Student: Which surface of the target, a DUF4142 domain-containing protein from Pseudomonas, does this 64-residue minibinder cover?

The target: MGISGTRLTSLALGLGMSLTCAAASNTFVDEASSAGMAEIETSKLALQKSSSADVKAFANQMLTDHSAANKELAALAGKLAIKVPDDTALSRNAEKMALKVPDGASFDAAYAKHQVDAHEQTIKLFTEQSRSTAAPSEMAAFASKTLPTLKHHLDMAKKLQAQHQKIN

The starting binder: DDSSETRREIIMLPWILRLLLIILQEEIDNGGKSSEEEKKDLIELIIENRREFRRLKRKLKRNQ

Predicted starting complex, target first:
Amino acid sequence: MGISGTRLTSLALGLGMSLTCAAASNTFVDEASSAGMAEIETSKLALQKSSSADVKAFANQMLTDHSAANKELAALAGKLAIKVPDDTALSRNAEKMALKVPDGASFDAAYAKHQVDAHEQTIKLFTEQSRSTAAPSEMAAFASKTLPTLKHHLDMAKKLQAQHQKIN
Amino acid sequence: DDSSETRREIIMLPWILRLLLIILQEEIDNGGKSSEEEKKDLIELIIENRREFRRLKRKLKRNQ
Repeated sequence: MGISGTRLTSLALGLGMSLTCAAASNTFVDEASSAGMAEIETSKLALQKSSSADVKAFANQMLTDHSAANKELAALAGKLAIKVPDDTALSRNAEKMALKVPDGASFDAAYAKHQVDAHEQTIKLFTEQSRSTAAPSEMAAFASKTLPTLKHHLDMAKKLQAQHQKIN
Repeated sequence: DDSSETRREIIMLPWILRLLLIILQEEIDNGGKSSEEEKKDLIELIIENRREFRRLKRKLKRNQ
């Protein structure tokens, strides 16, 4: 094993190192992907339950933007050998929700309030990640790039909430 | 695999539970156009999700 024998032995196929937890999970990827999947499913529910044009327009924007962001995150995680959550359990729960959740003005008001709360939490998550010096640095870059969109979504959600809080 | 999936469900279930609780609150506050059966279905869904969340938290502690 000639010239590369020692280097092949040093690499040891990276077997001991490549079996490390780096390929198993990443906390930001888990939380961000799960938040995005929850947002996608919640927006699909809104499209099913709402008759309000502004709620549907908001939900379509959330579906579009969060699907794109989750696709980008999954591609980045794949390049870095980071595990990405699947959505099987969430899809099953979404089906139960579609059957049992009432439609109408109560749904619209609840959805708008939920969207404000959800985006405030997601902005906090992405802000913390954008400031992180932990490896891999690509996750901080992704978080920094995504924050303007999330902040715009929060502004949209607050306006939607104001439109749908006229209860009495 | 098992622990990762469980951890992801623990992350996602509070988002679902918050939405369901807000919907129930709006149904109550709005004078409830929903029938008693629809309110009952929503309450049962909330209880089921809360029970599942507790189950997953216990499962995660046992596995780790």

Tutor: A mostly helical face. The binder's first helix runs from target Ser34 and Leu90, past His114, to the loop around Pro102, while its second helix meets target Lys96, Met97 and Lys100. All structures and binding changes here are computed, not measured.

Student: The first round is Ile11→Thr with Asp41→Gln. Ile11 rests on target Asp30, Glu31 and Ser34, and Asp41 grazes target Lys100. Is the variant predicted to outperform the start?

Tutor: No, to underperform, so the start remains the current lead. No reliable bound structure emerges to show new contacts, but threonine may offer too little nonpolar surface.

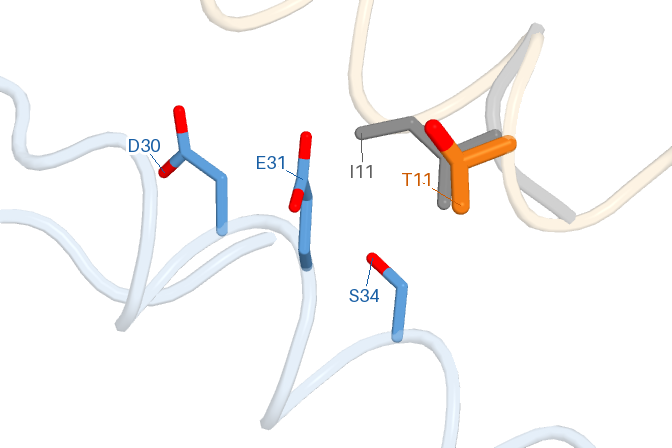
Ile11→Thr beside target Asp30, Glu31 and Ser34, with the old side chain gray, the new one orange and target residues blue. The close-ups each come from a single predicted structure, whose polar contacts are dashed; the text goes by what most predictions agree on, which may be fewer bonds.

Student: Ile16 touches target Leu90, Asn93 and Met97, and Glu27 meets target Pro102 and Ser106. Which way does affinity move with Ile16→Val and Glu27→Lys?

Tutor: Downward, in the prediction, and the binder's placement is uncertain. Either valine's shorter reach or the reversed charge could be responsible.

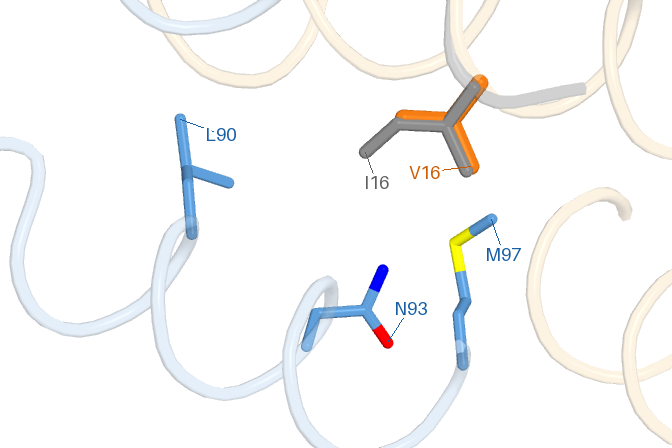
Ile16→Val with target Leu90, Asn93 and Met97.

Student: Say we make Leu19→Glu and Glu26→Asp. Leu19 lies against target His114, and Glu26 against target Ser106, Ala109 and Ala110. Gain, loss or no real change?

Tutor: A large predicted loss, with no dependable structure. Burying a charge in leucine's place is probably costly, and aspartate may fall short of glutamate's contacts.

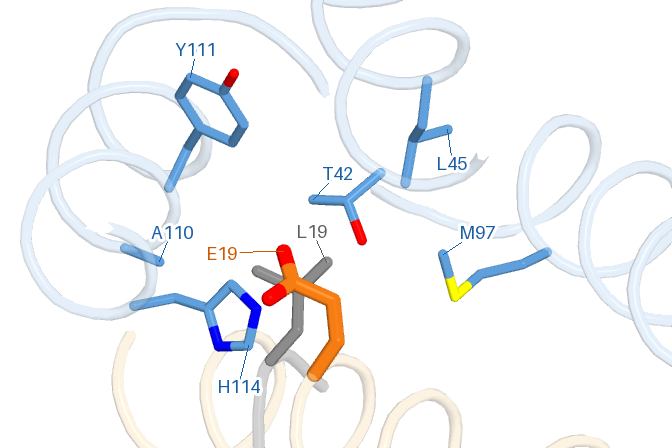
Leu19→Glu among target Thr42, Leu45, Tyr111 and His114.

Student: How does Leu19→Met with Ser34→His rank? Leu19 meets target His114, and the binder's loop residue Ser34 brushes target Pro102.

Tutor: Far below the current lead in predicted binding, with the contacts unresolved. Methionine is still nonpolar, so leucine's shape may matter, though the histidine could also be to blame.

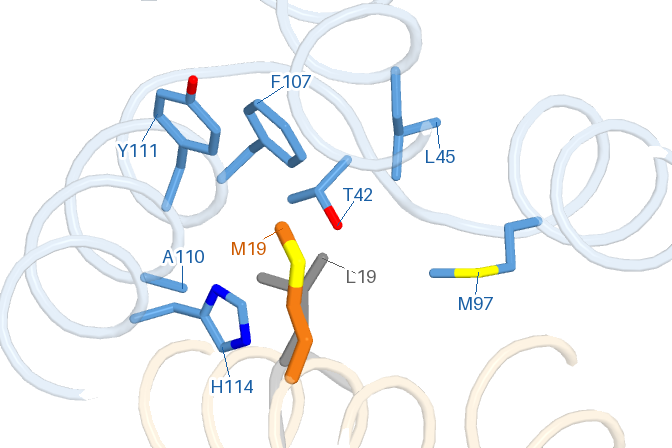
Leu19→Met among target Thr42, Met97, Phe107 and His114.

Student: Arg18 skims target His114 and Gln121, while Glu48 forms a salt bridge with target Lys96. Is binding tighter or looser with Arg18→Leu and Glu48→Gln?

Tutor: Looser, as modelled. The geometry is unsettled, but both substitutions remove a charge, and glutamine cannot keep that salt bridge.

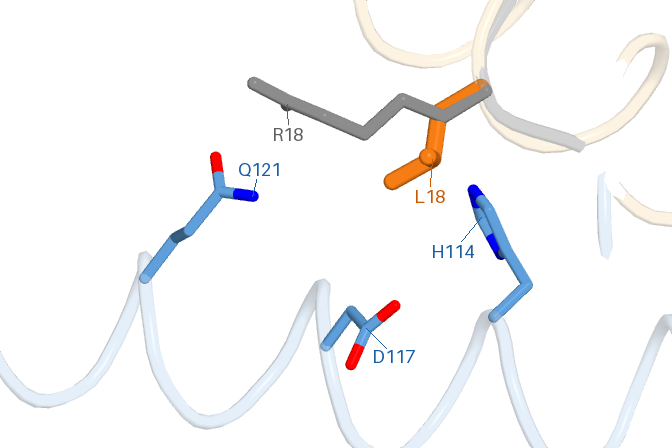
Arg18→Leu near target His114, Asp117 and Gln121.

Student: Trp15 lies on target Ala35, Ala38, His114 and Ala118, with a backbone hydrogen bond to that histidine, and Glu48 pairs with target Lys96. True or false: Trp15→Ser with Glu48→Arg beats the current lead.

Tutor: False; it is expected to bind less well, and has no convincing placement. Serine may leave a gap, and arginine may repel the lysine.

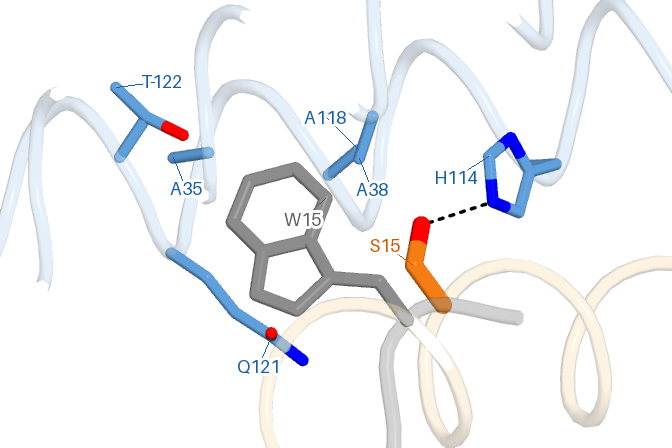
Trp15→Ser with target Ala35, Ala38, His114 and Ala118.

Student: Where does affinity go with Arg8→Trp and Ile23→Trp? Arg8 touches target Pro85 near the like-charged Lys83, and Ile23 nestles against target Pro102, Phe107 and Ala110.

Tutor: Sharply downward, by prediction. Without a trustworthy structure, I can only suspect that one or both bulky rings crowd the interface.

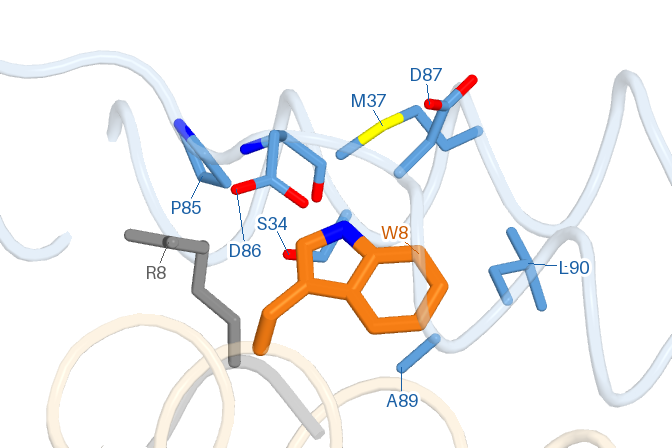
Arg8→Trp laid onto the earlier design's pose, near target Ser34, Pro85, Asp87 and Leu90.

Student: Suppose we make Leu20→Val, where leucine touches target Met97, and Ile23→Phe, at that same patch by target Pro102. Gain or loss?

Tutor: A large computed loss, with no clear bound arrangement. A second aromatic at position 23 suggests limited room, although valine at 20 also shortens a contact residue and favors helices less.

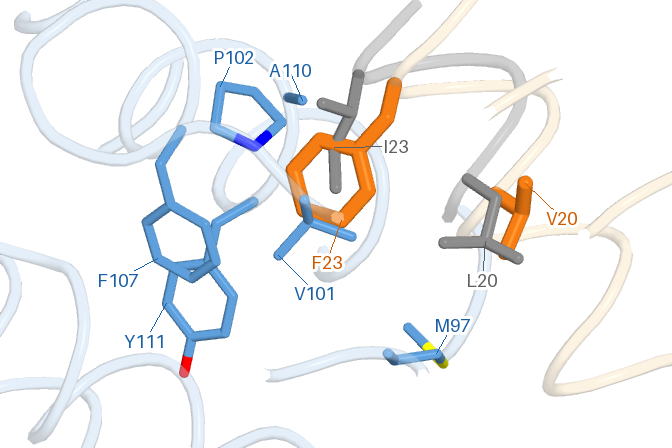
Ile23→Phe and Leu20→Val with target Met97, Pro102, Phe107 and Ala110.

Student: Glu9 rests on target Ala89, and binder Ser34 just reaches target Pro102. Where does Glu9→Asp with Ser34→Thr rank?

Tutor: Below the current lead in predicted binding. There are no reliable contacts to explain it, though aspartate is a poorer helix former than glutamate.

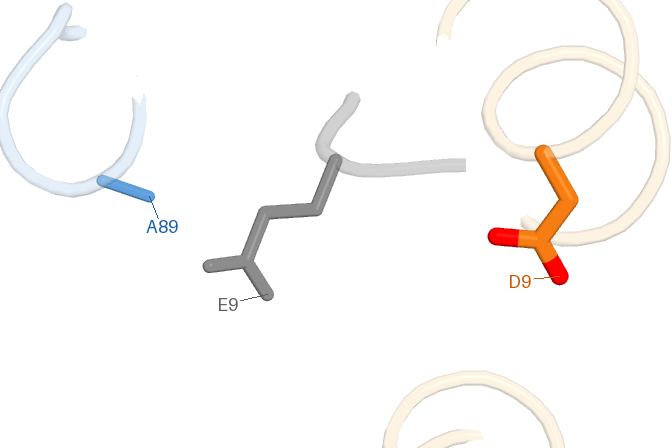
Glu9→Asp laid onto the earlier design's pose, beside target Ala89.

Student: Asp1 grazes target Lys83, and Glu52 has no lasting target contact. Tighter or looser with Asp1→Ser and Glu52→Lys?

Tutor: Tighter, by prediction, so this becomes the current lead. Neither new residue holds a steady contact. Binder Met12 gains target Ala38, while binder Glu9, Ile16 and Leu20 lose target Ala89, Leu90 and Met97 respectively. These shifts do not explain the gain; reduced negative charge might contribute.

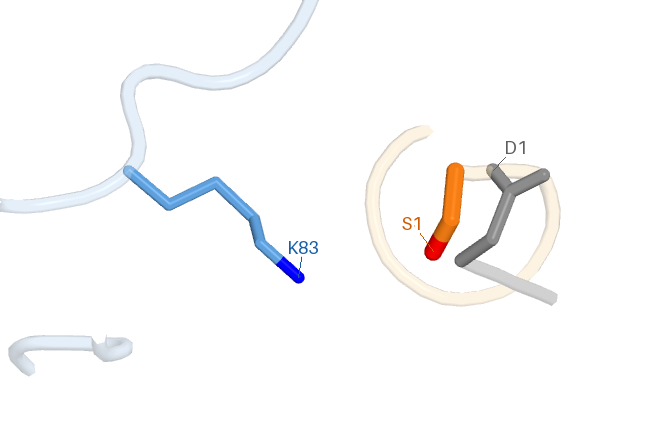
Asp1→Ser beside target Lys83.

Student: Ile11 still sits on target Asp30, Glu31 and Ser34, while binder Lys33 has no steady partner on the target. Would Ile11→Phe with Lys33→Ser outperform the current lead?

Tutor: No, it is predicted to underperform badly. Phe11 trades target Asp30 for Ala35. Binder Ile23 picks up target Pro102, but binder Met12 and Leu19 lose target Met37 and Thr42 respectively. That central packing may matter, though either substitution could have disturbed it.

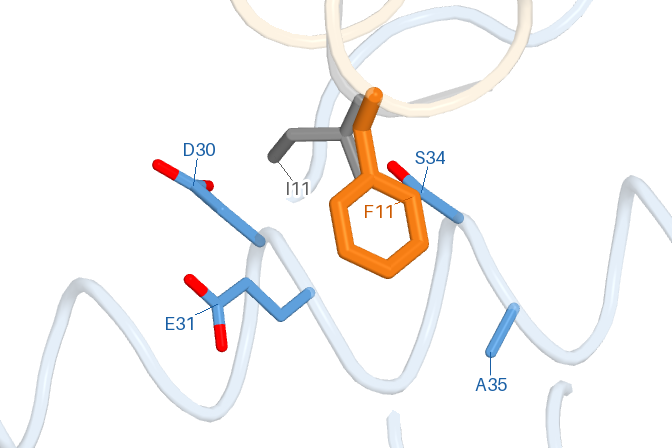
Ile11→Phe with target Asp30, Glu31, Ser34 and Ala35.

Student: Glu5 lies near the like-charged target Asp86, and Glu27 hydrogen-bonds to target Ser106. Which way do Glu5→Tyr and Glu27→Pro move affinity?

Tutor: Steeply downward in the model, leaving the placement uncertain. Proline gives up that side-chain hydrogen bond and probably distorts the helix, outweighing any relief of repulsion.

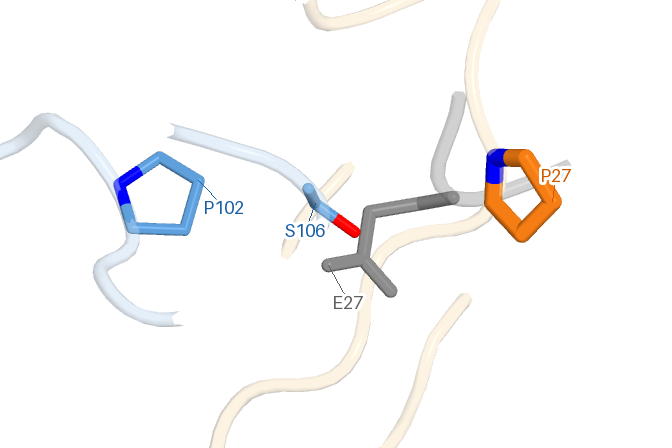
Glu27→Pro beside target Pro102 and Ser106.

Student: Say we introduce Trp15→Arg and Ile23→Val. Trp15 covers target Ala35, Ala38 and Ala118, with its backbone hydrogen bond to His114, and Ile23 touches target Phe107 and Ala110. Gain or loss?

Tutor: A predicted gain, and both are carried forward. Arg15 keeps those contacts except Ala118 and adds a hydrogen bond to target Thr122. Val23 meets target Pro102 and Ala110. Arginine's long stem plausibly replaces some ring packing while its tip finds a polar partner, but valine's compact fit may contribute too.

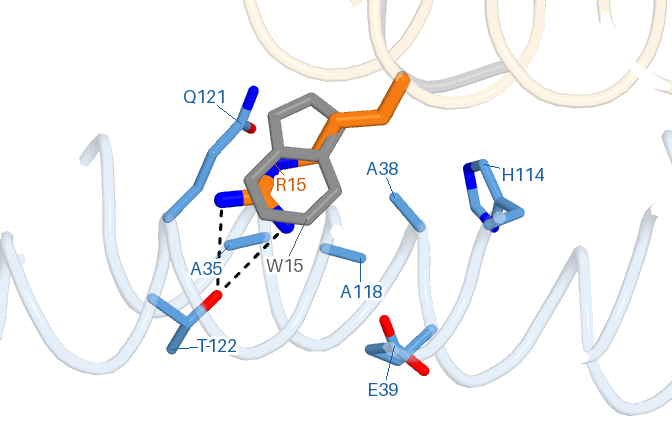
Trp15→Arg with target Ala35, Ala38, His114 and Thr122.

Student: Arg8 now lies along target Ser34, Pro85, Asp87 and Leu90, hydrogen-bonding to the serine and the proline's backbone. Ile11 still touches target Asp30, Glu31 and Ser34. How does Arg8→Gln with Ile11→Val rank?

Tutor: Far below the current lead in computed binding. Gln8 keeps only its packing on target Pro85, and Val11 loses target Asp30. Binder Asn30 also leaves target Lys166. A new hydrogen bond from binder Arg7 to target Ser25 apparently cannot offset the shorter side chains.

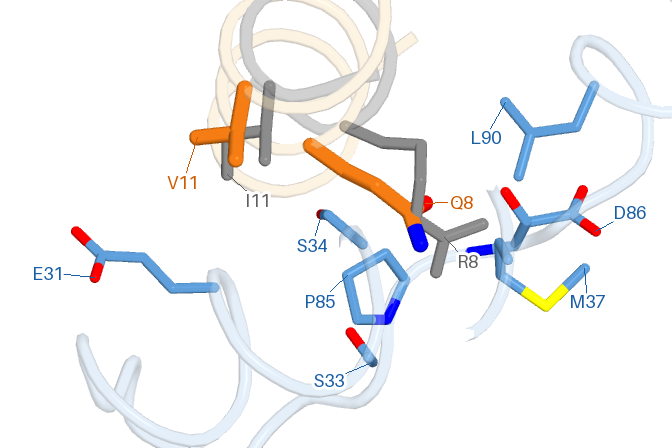
Arg8→Gln and Ile11→Val with target Glu31, Ser34, Pro85 and Leu90.

Student: Met12 touches target Ser34, Met37, Ala38 and Leu90, and Leu19 touches target Thr42 and His114. Tighter or looser with Met12→Gly and Leu19→Tyr?

Tutor: Much looser, as predicted, with no dependable complex. Glycine removes a well-packed side chain and may weaken the helix, while tyrosine may be too large.

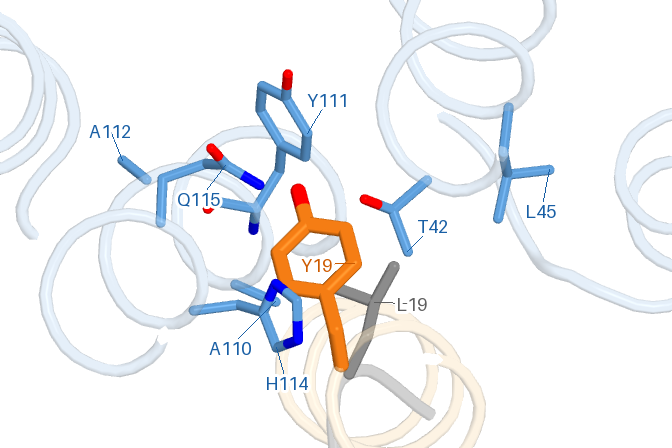
Leu19→Tyr laid onto the earlier design's pose, among target Thr42, Leu45, Tyr111 and His114.

Student: Take Leu19→Tyr with Glu27→Arg instead, where Leu19 has the same neighbors and Glu27 rests on target Pro102 and Ser106. True or false: this beats the current lead.

Tutor: False; predicted binding is far weaker, and the contacts are again uncertain. With Met12 intact, suspicion of tyrosine grows, but the charge reversal prevents a clean verdict.

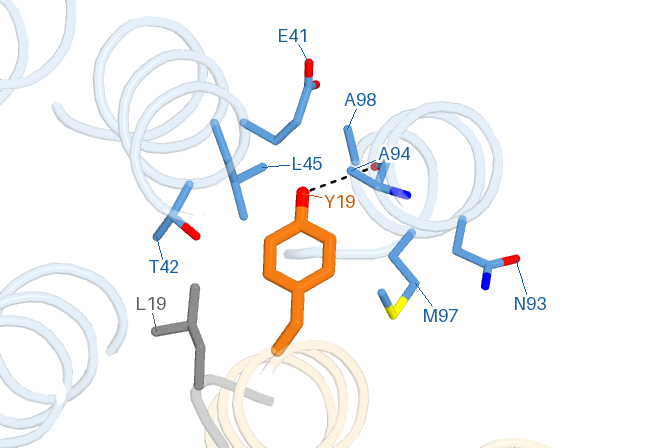
Leu19→Tyr with target Glu41, Thr42, Leu45 and Met97.

Student: Which direction does affinity take with Ile11→Phe and Ile22→Met? Ile11 contacts target Asp30, Glu31 and Ser34, and Ile22 contacts target Ala110, Lys113 and His114.

Tutor: Upward in the prediction, making this the current lead. Phe11 covers target Glu31, Ser34 and Ala35, and Met22 keeps isoleucine's partners. Binder Ser4 hydrogen-bonds to target Asp30, which binder Arg8 also touches while bonding to target Ser33. Binder Met12 loses target Ser34. Since Phe11 fares badly alongside Lys33→Ser in an earlier lead, the ring alone cannot explain both outcomes; the accompanying residues seem to matter.

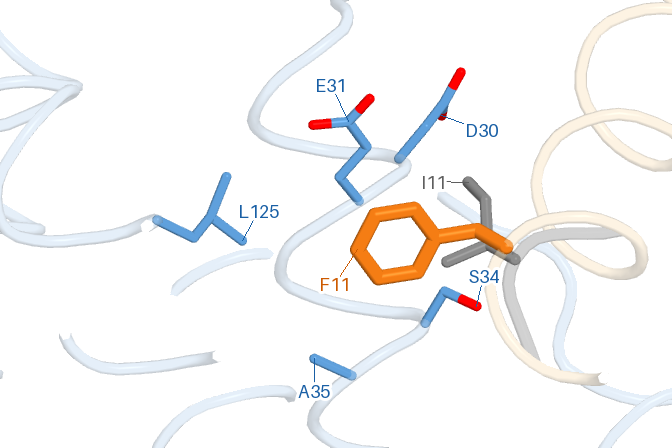
Ile11→Phe with target Asp30, Glu31, Ser34, Ala35 and Leu125.

Student: Suppose we make Met12→Phe and Glu26→Val. Met12 reaches target Met37, Ala38, Glu41, Leu90 and Asn93, and Glu26 spans target Ser106, Ala109 and Ala110. Gain or loss?

Tutor: A predicted loss. Phe12 drops target Asn93, and Val26 keeps only target Ser106. Binder Arg8 also loses target Leu90 and its bond to the Asp86 backbone. New packing elsewhere, including binder Phe11 on target Leu125, seems not to repay the lost reach.

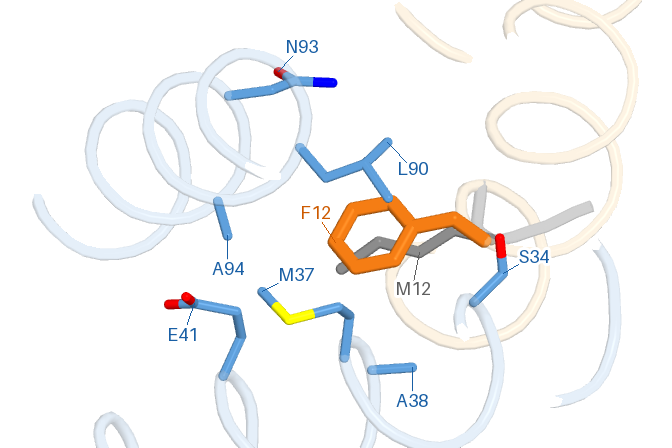
Met12→Phe among target Met37, Ala38, Glu41, Leu90 and Asn93.

Student: Leu20 leans on target Met97, and the binder's Gly32 brushes target Ser106. How does Leu20→Phe with Gly32→Thr rank?

Tutor: Far below the current lead in modelled binding. Phe20 adds target Val101 and binder Leu19 gains target Tyr111, while Thr32 holds no steady contact. However, binder Arg8, Met12 and Glu27 lose target Leu90, Asn93 and Pro102 respectively. The ring may shift the helix, or the loop may need glycine's flexibility.

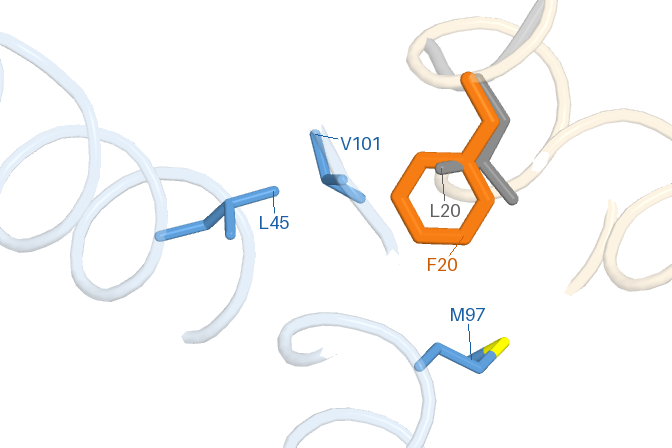
Leu20→Phe with target Leu45, Met97 and Val101.

Student: Which design is best overall?

Tutor: The one carrying Asp1→Ser, Ile11→Phe, Trp15→Arg, Ile22→Met, Ile23→Val and Glu52→Lys. It is predicted to bind far better than the start, with a confidently modelled interface.

Its sequence: SDSSETRREIFMLPRILRLLLMVLQEEIDNGGKSSEEEKKDLIELIIENRRKFRRLKRKLKRNQ

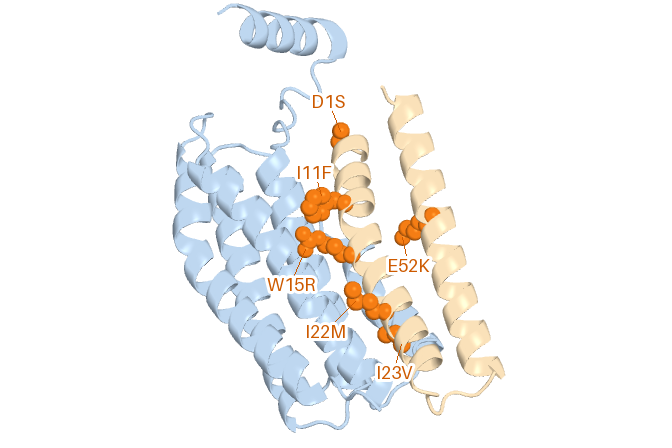
The whole final complex, with the target pale blue, the binder pale orange and side chains that differ from the start as orange spheres.

Student: So what does this target want from a binder?

Tutor: The predictions favor a first helix that combines long polar side chains with closely fitted nonpolar ones. Binder Arg8 hydrogen-bonds to target Ser33 and forms a salt bridge with target Asp87. Binder Arg15 reaches target Thr122, and binder Arg18 pairs with target Asp117.

For packing, they favor the binder's Phe11, in this context, over target Ala35, flexible Met12 between target Met37 and Leu90, Leu19 and Met22 around target His114, and compact Val23 by target Pro102 and Phe107. Binder Glu26 and Glu27 cover target Ser106, while binder Ile16, Leu20 and Leu45 gather on target Met97.

Because the substitutions come in pairs, each warning is an inference. Still, the predictions argue against aromatics at binder position 23, replacing Leu19, shortening Arg8, Met12 or Glu26, and placing proline or a positive charge at 27.